The target was an HPr family phosphocarrier protein from Clostridia incertae sedis. Its site was a helical surface, with a polar, arginine-rich stretch beside a patch of leucine and methionine side chains.

Target sequence: MLKKTIVIRQEEGLSPRVAARLVRHAQSCACRLECAAPGGQISMKSLMGVLSLGLGCGESITLIADGEDEAAAMETMEALLTKEGEE

Starting antibody Fv: VH: DVQLVESGGGLVQPGGSRKLSCAASGFTFSKYAMHWVRQAPEMGLEWVAYIEQGGSEKYYGDTVKGRFTISRDNPKNTLFLQMTSLRSEDTAMYYCARADDLDDLDILYDSYWGQGTSVTVSS VL: NIMLTQSPSSLAVSAGERVTMSCKSTQSLYLSFLGKNALAWYQQKPGQSPKLLIYWASTRESGVPDRFTGSGSGTDFTLTINSVQPEDLAVYYCHQGFGLTTFGGGTKLEIK

In silico complex, binder last:
């Protein structure tokens, strides 16, 4: 299990566009991927869960990855949250 | 006119390899994500692979993950699917599709499809 | 992953009849900030590649006749053909493109 707190650097924060990319990646992973939130853990594979987070640029998200691909999954989640959108 | 033309199908033995191509024209290829979708005989549609506009993000359906590789050559307007370790259940018509982005939300729908190329995996 | 279940698997009607077919999703596809549902419908006629009919659950693609109507919200969606024509012989697939793309199993429409 990996747990990491990431500062969001996407200018738009967790906008619907960023949420769609996060969900796409999370659904491609075999591991459990969750976000620690005040009301409990939210699955990063859930469309409505991720859209509910409402986090902006400069705010922190704490991710939990647990499974065989947890390291690669966390690395890509962090890249999606911090990368400015050029590939 | 938007046009997608698949090629490279044919008969292949189990365990073999095959590389499919999709030639795109009539639009700015590098501005669109692309899909491969397949359809086994008398069966429904199965999404196979996704590739992002620049080629850096790639995702695969569970049934092909680890065996198939999607790629693109944007200067040549060409999409590829490299298939390896082929099984009889990979027998299908393979379509390439242009994945349009709904209202810039990165929510995708397949607005244009090619005519398909057939792959038959048989001993 | 989001699973889409279509019913019925097949049906047969006479030309001019009204047809409905169902698609159910394992997750809500409703985007409250837009008031829209991220679901599409495709038509595949015999021997042809699939063709987009409807996106946003109810918006017809250009050139699609208005006898085709998409409706529903959340997890339950319906495609309706108000007066079936002979050329509507096809398999109809629902589809979602939020996250990883998935298709329903299809509904085959036959004309008696």
């Amino acid at each position: 299990m990996l747990k990491k707190t990431i500062v969001i650097r996407q200018e738009e924060g967790l906008s619907p566009r960023v949420a769609a990319r996060l969900v796409r990646h999370a659904q491609s992973c075999a591991c459990r991927l969750e976000c620690a939130a005040p009301g409990g853990q939210i699955s990063m594979k859930s469309l409505m869960g991720v859209l509910s987070l409402g986090l902006g640029c400069g705010e922190s998200i704490t991710l939990i990855a647990d499974g065989e691909d947890e390291a690669a999954a966390m690395e890509t989640m962090e890249a999606l949250l911090t990368k400015e959108g050029e590939e | 006119d938007v046009q997608l033309v698949e090629s490279g199908g044919g008969l292949v033995q189990p365990g073999g390899s095959r590389k499919l191509s999709c030639a795109a024209s009539g639009f700015t290829f590098s501005k669109y994500a692309m899909h491969w979708v397949r359809q086994a005989p008398e069966m429904g549609l199965e999404w196979v692979a996704y590739i992002e506009q620049g080629g850096s993000e790639k995702y695969y359906g569970d049934t092909v993950k680890g065996r198939f590789t999607i790629s693109r050559d944007n200067p040549k307007n060409t999409l590829f699917l490299q298939m390896t370790s082929l099984r009889s259940e990979d027998t299908a018509m393979y379509y390439c599709a242009r994945a349009d982005d709904l209202d810039d939300l990165d929510i995708l729908y397949d607005s244009y499809w090619g005519q398909g190329t057939s792959v038959t995996v048989s001993s | 992953n989001i699973m889409l279940t279509q019913s019925p698997s097949s049906l047969a009607v006479s030309a001019g009849e009204r047809v409905t077919m169902s698609c159910k999703s394992t997750q809500s596809l409703y985007l409250s900030f837009l008031g829209k549902n991220a679901l599409a419908w495709y038509q595949q006629k015999p021997g042809q590649s699939p063709k987009l009919l409807i996106y946003w659950a109810s918006t017809r693609e250009s050139g699609v006749p208005d006898r085709f109507t998409g409706s529903g919200s959340g997890t339950d969606f319906t495609l309706t053909i108000n007066s079936v024509q002979p050329e509507d012989l096809a398999v109809y697939y629902c589809h979602q493109g939020f996250g990883l793309t998935t298709f329903g199993g299809g509904t085959k429409l036959e004309i008696k």

Binder residues carry the prefix H: (heavy chain) or L: (light chain), and target residues carry none. Numbering runs sequentially along each chain and follows no antibody scheme. All structures, and all judgments of whether a mutation helped or hurt binding, were computed rather than measured. Each variant was built from and compared with the working design, meaning the best one so far.

## Variant 1: H:Tyr50Ala

With H:Tyr50Ala in CDR-H2, the binder was predicted to bind worse. The tyrosine had lain against target Arg24 and hydrogen-bonded to it. Alanine has neither the ring nor the hydroxyl, which probably explained the loss, although the variant could not be placed reliably on the target.

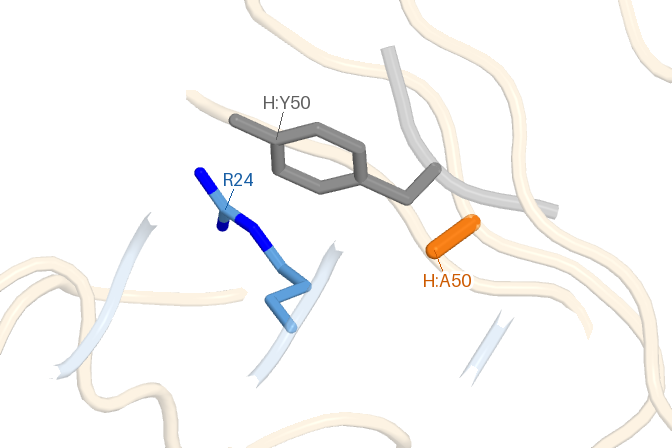
H:Tyr50Ala beside target Arg24, with the old side chain gray, the new one orange and the target blue. The close-ups each come from a single predicted structure, whose polar contacts are dashed; the description keeps to bonds found in a majority of the models.

## Variant 2: L:Phe98Met

L:Phe98Met, in CDR-L3, yielded a binder expected to grip the target more firmly. Phenylalanine had touched Ala20, Val23 and Leu47, whereas methionine kept only Leu47. Elsewhere, H:Asp106 stopped packing against Arg21, and hydrogen bonds disappeared between L:Gln27 and the Leu47 backbone and between the L:Gly99 backbone and Arg24. These losses did not explain the improvement. The variant became the working design.

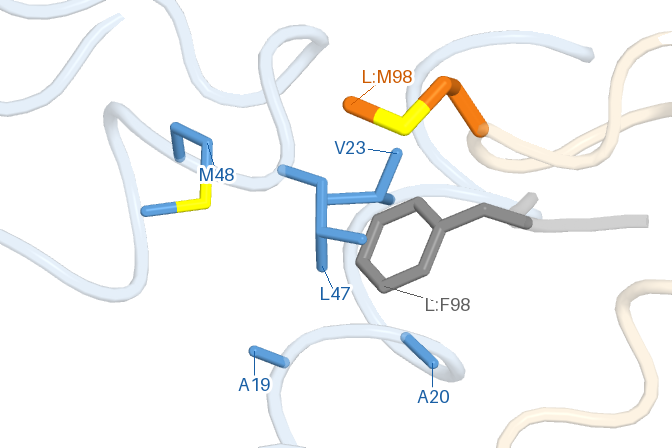
L:Phe98Met with target Ala20, Val23 and Leu47.

## Variant 3: H:Glu57Tyr

H:Glu57Tyr amounted to a large loss in predicted binding. This CDR-H2 glutamate had formed a salt bridge with Arg21, and no dependable binding mode emerged with tyrosine. A bulky, neutral ring was presumably a poor substitute for the negative charge facing the arginine.

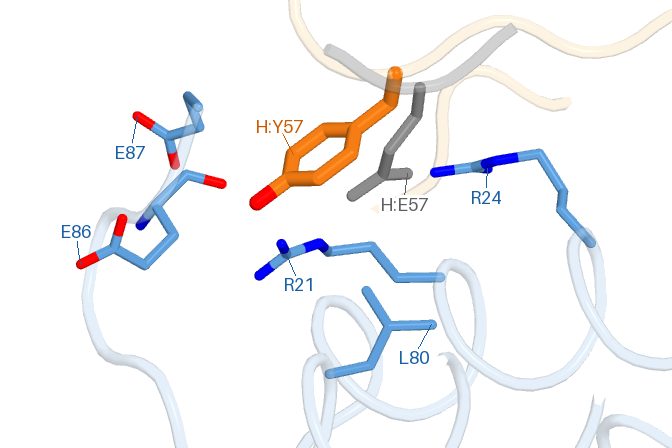
H:Glu57Tyr, laid onto the earlier design's pose, near target Arg21, Arg24 and Leu80.

## Variant 4: L:Met98Tyr

The thing to know about L:Met98Tyr is that it weakened the modelled interaction. Tyrosine kept methionine's contact with Leu47 and also reached Val23. Both aromatic residues tried here thus touched more of the target than methionine yet fared worse, so extra contact alone was no guide.

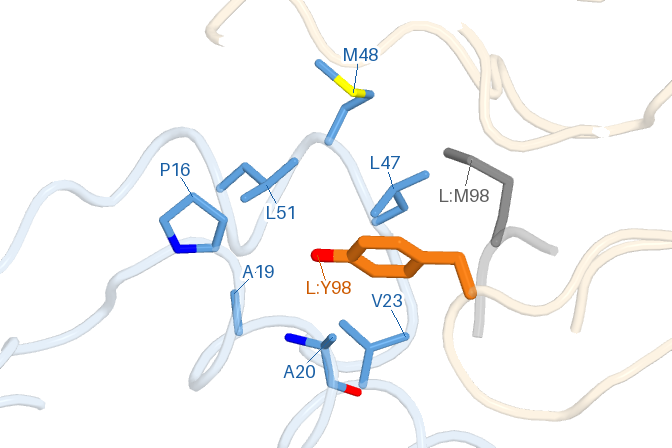
L:Met98Tyr with target Val23, Leu47 and their neighbours.

## Variant 5: L:Met98Leu

With L:Met98Leu in place, the binder was expected to bind far worse. Methionine had rested on Leu47, but the leucine variant found no convincing fit. Since the two are similar in size and both hydrophobic, the position may have favored a flexible, unbranched chain, which would also fit the aromatic results.

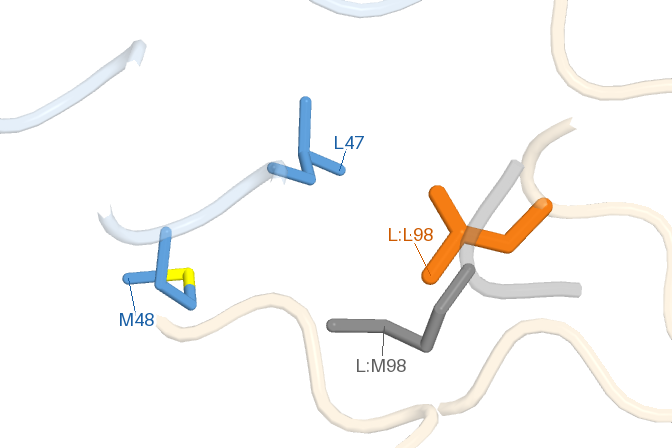
L:Met98Leu beside target Leu47 and Met48.

## Variant 6: H:Tyr50Asp and L:Phe33Tyr

Together, H:Tyr50Asp and L:Phe33Tyr gave a binder predicted to hold the target less firmly. Aspartate might have paired with Arg24, but it made no lasting target contact, and the tyrosine's packing there was gone. In CDR-L1, L:Tyr33 kept phenylalanine's contacts with Pro16 and Leu51 but lost Met48. Either mutation could have been responsible.

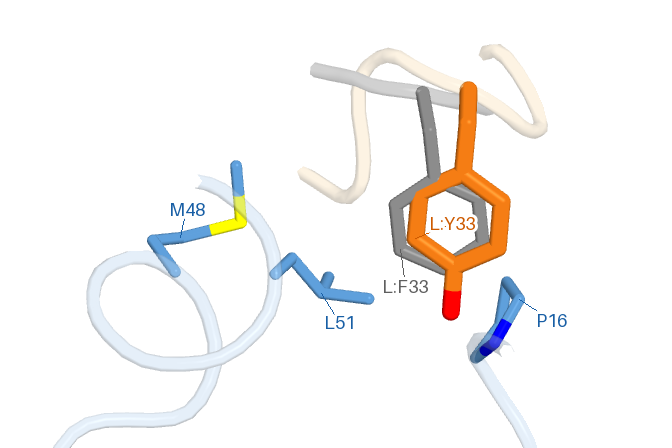
L:Phe33Tyr with target Pro16, Met48 and Leu51.

## Variant 7: L:Leu100Asp

L:Leu100Asp was a major setback for computed binding. This CDR-L3 leucine had nestled against Arg24, Gln27 and Ser28, while its backbone hydrogen-bonded to Gln27. With aspartate, the complex could not be modelled with confidence. Polar residues also offer carbon surfaces for packing, and a short, charged side chain probably covered these poorly.

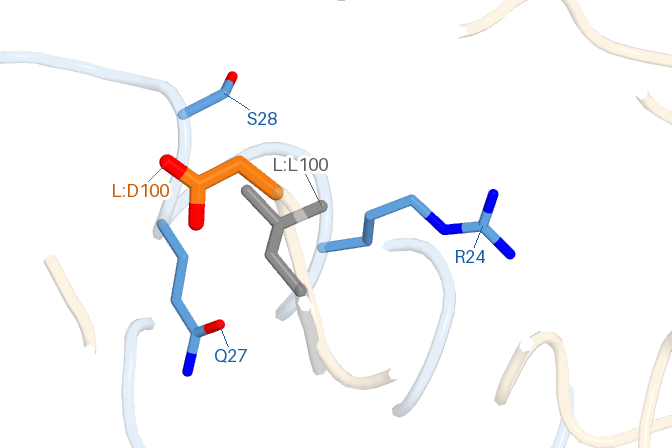
L:Leu100Asp with target Arg24, Gln27 and Ser28.

## Variant 8: H:Glu57Ser and H:Tyr59Leu

Combining H:Glu57Ser with H:Tyr59Leu greatly weakened the predicted interaction. In CDR-H2, the glutamate had paired with Arg21 and the tyrosine had spanned Arg24, His25 and Ser28. The variant had no reliable placement. Losing the charge, the broad ring or both could have caused this.

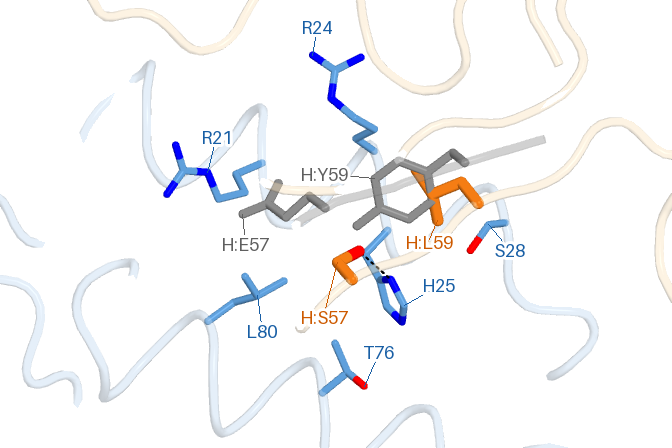
H:Glu57Ser and H:Tyr59Leu near target Arg21, Arg24, His25 and Ser28.

## Variant 9: H:Leu105Thr and L:Gly35Asn

With H:Leu105Thr and L:Gly35Asn in place, the binder was predicted to bind better. In CDR-H3, threonine touched Pro16 as leucine had, while in CDR-L1 neither glycine nor asparagine made steady contact with the target. The contacts left the gain unexplained, and neither mutation could be credited alone. Both joined L:Met98 in the working design.

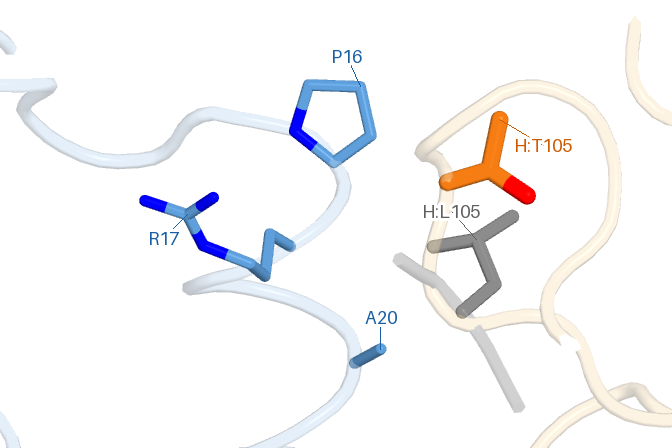
H:Leu105Thr with target Pro16, Arg17 and Ala20.

## Variant 10: H:Tyr50Arg

H:Tyr50Arg produced a binder expected to grip far less firmly. Tyrosine had supplied packing and a hydrogen bond to Arg24, and arginine left the binding mode uncertain. Every replacement here had removed the tyrosine ring, but this one also put a positive charge near another, which may have made it costlier.

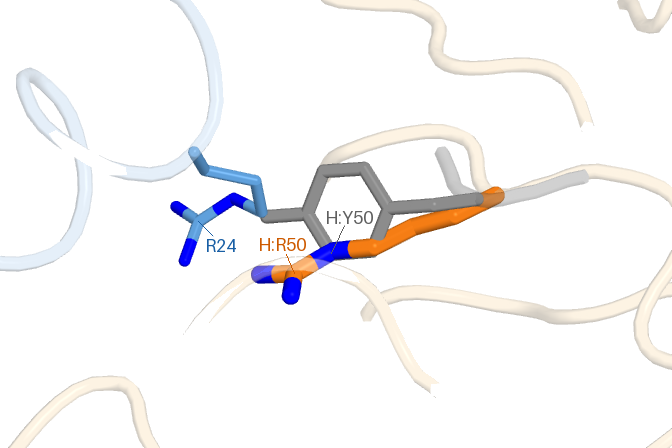
H:Tyr50Arg beside target Arg24.

## Variant 11: L:Gly99Pro and L:Leu100Val

The pair L:Gly99Pro and L:Leu100Val was a heavy loss for modelled binding. Glycine had only grazed Val23, Arg24 and Gln27, while leucine had packed against Arg24, Gln27 and Ser28. No trustworthy complex emerged. Proline restricts the backbone and valine has a shorter reach than leucine, so either could have disturbed the fit of CDR-L3.

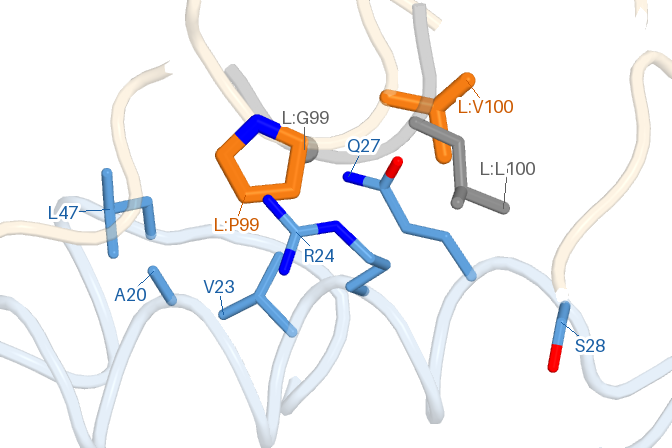
L:Gly99Pro and L:Leu100Val with target Val23, Arg24, Gln27 and Ser28.

## Variant 12: H:Gly54Val and H:Tyr59Leu

The point about H:Gly54Val with H:Tyr59Leu is that they sharply weakened the computed interaction. The CDR-H2 glycine had merely brushed Glu87, whereas the tyrosine had covered Arg24, His25 and Ser28. The new contacts could not be assigned reliably. Both variants containing H:Tyr59Leu fared badly, suggesting that the ring mattered, but that mutation was never tested alone.

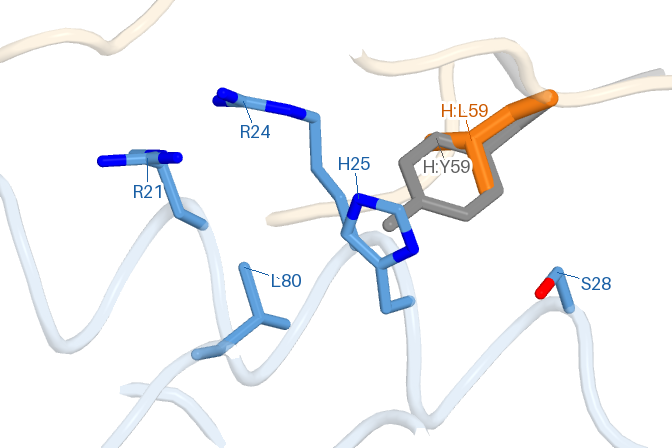
H:Tyr59Leu with target Arg24, His25 and Ser28.

## Variant 13: H:Asp106Phe and L:Ser32Arg

Carrying H:Asp106Phe and L:Ser32Arg, the binder was predicted to bind much worse. The CDR-H3 aspartate had touched Arg17 and Ala20 and held Arg24 through a salt bridge and a hydrogen bond from its own backbone. The CDR-L1 serine had only skimmed Met48. The variant had no well-defined fit. Losing the salt bridge was a plausible cause, though the added arginine may have contributed.

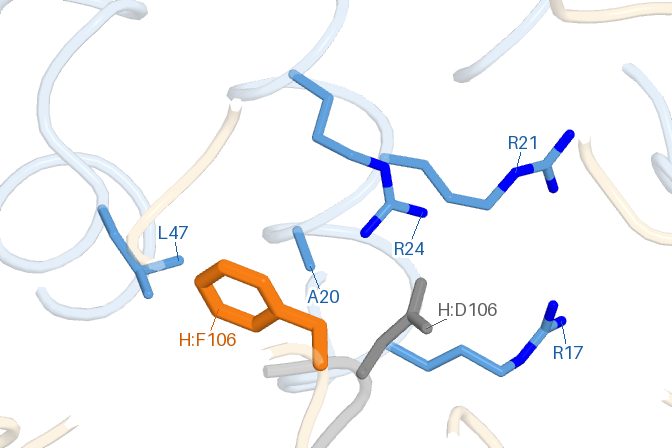
H:Asp106Phe with target Arg17, Ala20 and Arg24.

## Variant 14: L:Gly99Met

L:Gly99Met yielded a binder with a far looser predicted grip. Glycine had made only glancing contact with Val23, Arg24 and Gln27, yet the methionine variant could not be positioned with confidence. As with proline, there may have been too little room, or the loop may have needed glycine's backbone freedom.

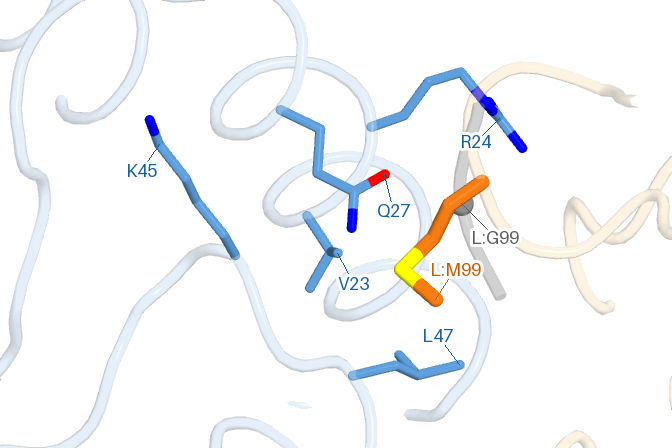
L:Gly99Met near target Val23, Arg24 and Gln27.

## Variant 15: L:Leu100Arg

L:Leu100Arg came out as a large loss for predicted binding. Arginine kept the packing and backbone hydrogen bond to Gln27 and added a bond to that residue's backbone, but it gave up leucine's contacts with Arg24 and Ser28. Taken with the aspartate and valine variants, this suggested that leucine's shape and nonpolar surface were worth more than an extra hydrogen bond.

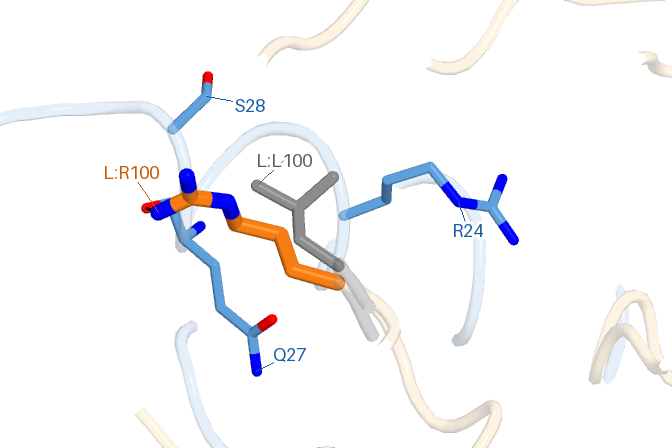
L:Leu100Arg with target Arg24, Gln27 and Ser28.

## Variant 16: L:Phe33Gln

The thing to know about L:Phe33Gln is that it greatly strengthened the modelled interaction. Phenylalanine had leaned on Pro16 and Leu51. Glutamine let go of Pro16, stayed against Leu51 and hydrogen-bonded to its backbone. Elsewhere, H:Thr105 gained a backbone-to-backbone hydrogen bond with Arg17, and L:Leu31 gained packing against Leu47. The flexible amide probably satisfied a backbone group that neither phenylalanine nor tyrosine had engaged, and may have let nearby loops settle closer. The mutation was kept.

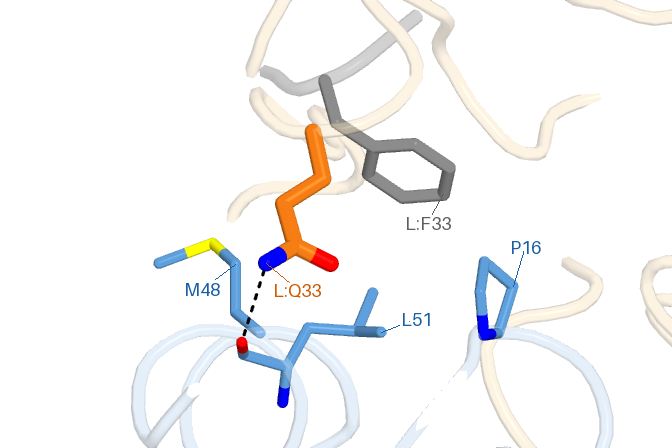
L:Phe33Gln with target Pro16, Met48 and Leu51.

## What the predictions favored

Variant 16 was the best design overall, with far better predicted binding than the start and a confidently modelled interface. It carried H:Leu105Thr, L:Phe33Gln, L:Gly35Asn and L:Phe98Met.

Final sequence: VH: DVQLVESGGGLVQPGGSRKLSCAASGFTFSKYAMHWVRQAPEMGLEWVAYIEQGGSEKYYGDTVKGRFTISRDNPKNTLFLQMTSLRSEDTAMYYCARADDLDDTDILYDSYWGQGTSVTVSS VL: NIMLTQSPSSLAVSAGERVTMSCKSTQSLYLSQLNKNALAWYQQKPGQSPKLLIYWASTRESGVPDRFTGSGSGTDFTLTINSVQPEDLAVYYCHQGMGLTTFGGGTKLEIK

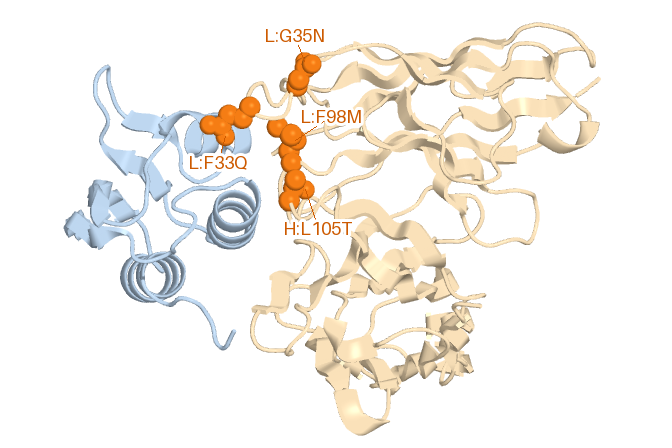
The whole final complex, with the target pale blue, the binder pale orange and the side chains that differ from the start as orange spheres.

On the target's polar stretch, the predictions favored acidic residues backed by close packing. H:Glu57 paired with Arg21 and H:Asp106 with Arg24, while H:Tyr50, H:Tyr59 and L:Leu100 surrounded Arg24 with aromatic and aliphatic surfaces. H:Tyr59 also hydrogen-bonded to His25, and the untested framework residue H:Lys65 to the Ser28 backbone.

Around the hydrophobic patch, they favored flexible, unbranched side chains: L:Met98 against Leu47, and L:Gln33 reaching the Leu51 backbone. L:Leu31 and H:Ile107 added packing on Leu47, as L:Leu34 and H:Thr105 did on Pro16.

The predictions argued against removing the acids or the CDR-H2 tyrosines, although the evidence for H:Asp106 and H:Tyr59 came only from paired mutations. They also disfavored a charge in place of H:Tyr50 or L:Leu100, a ring or branched chain in place of L:Met98, and a larger residue in place of L:Gly99.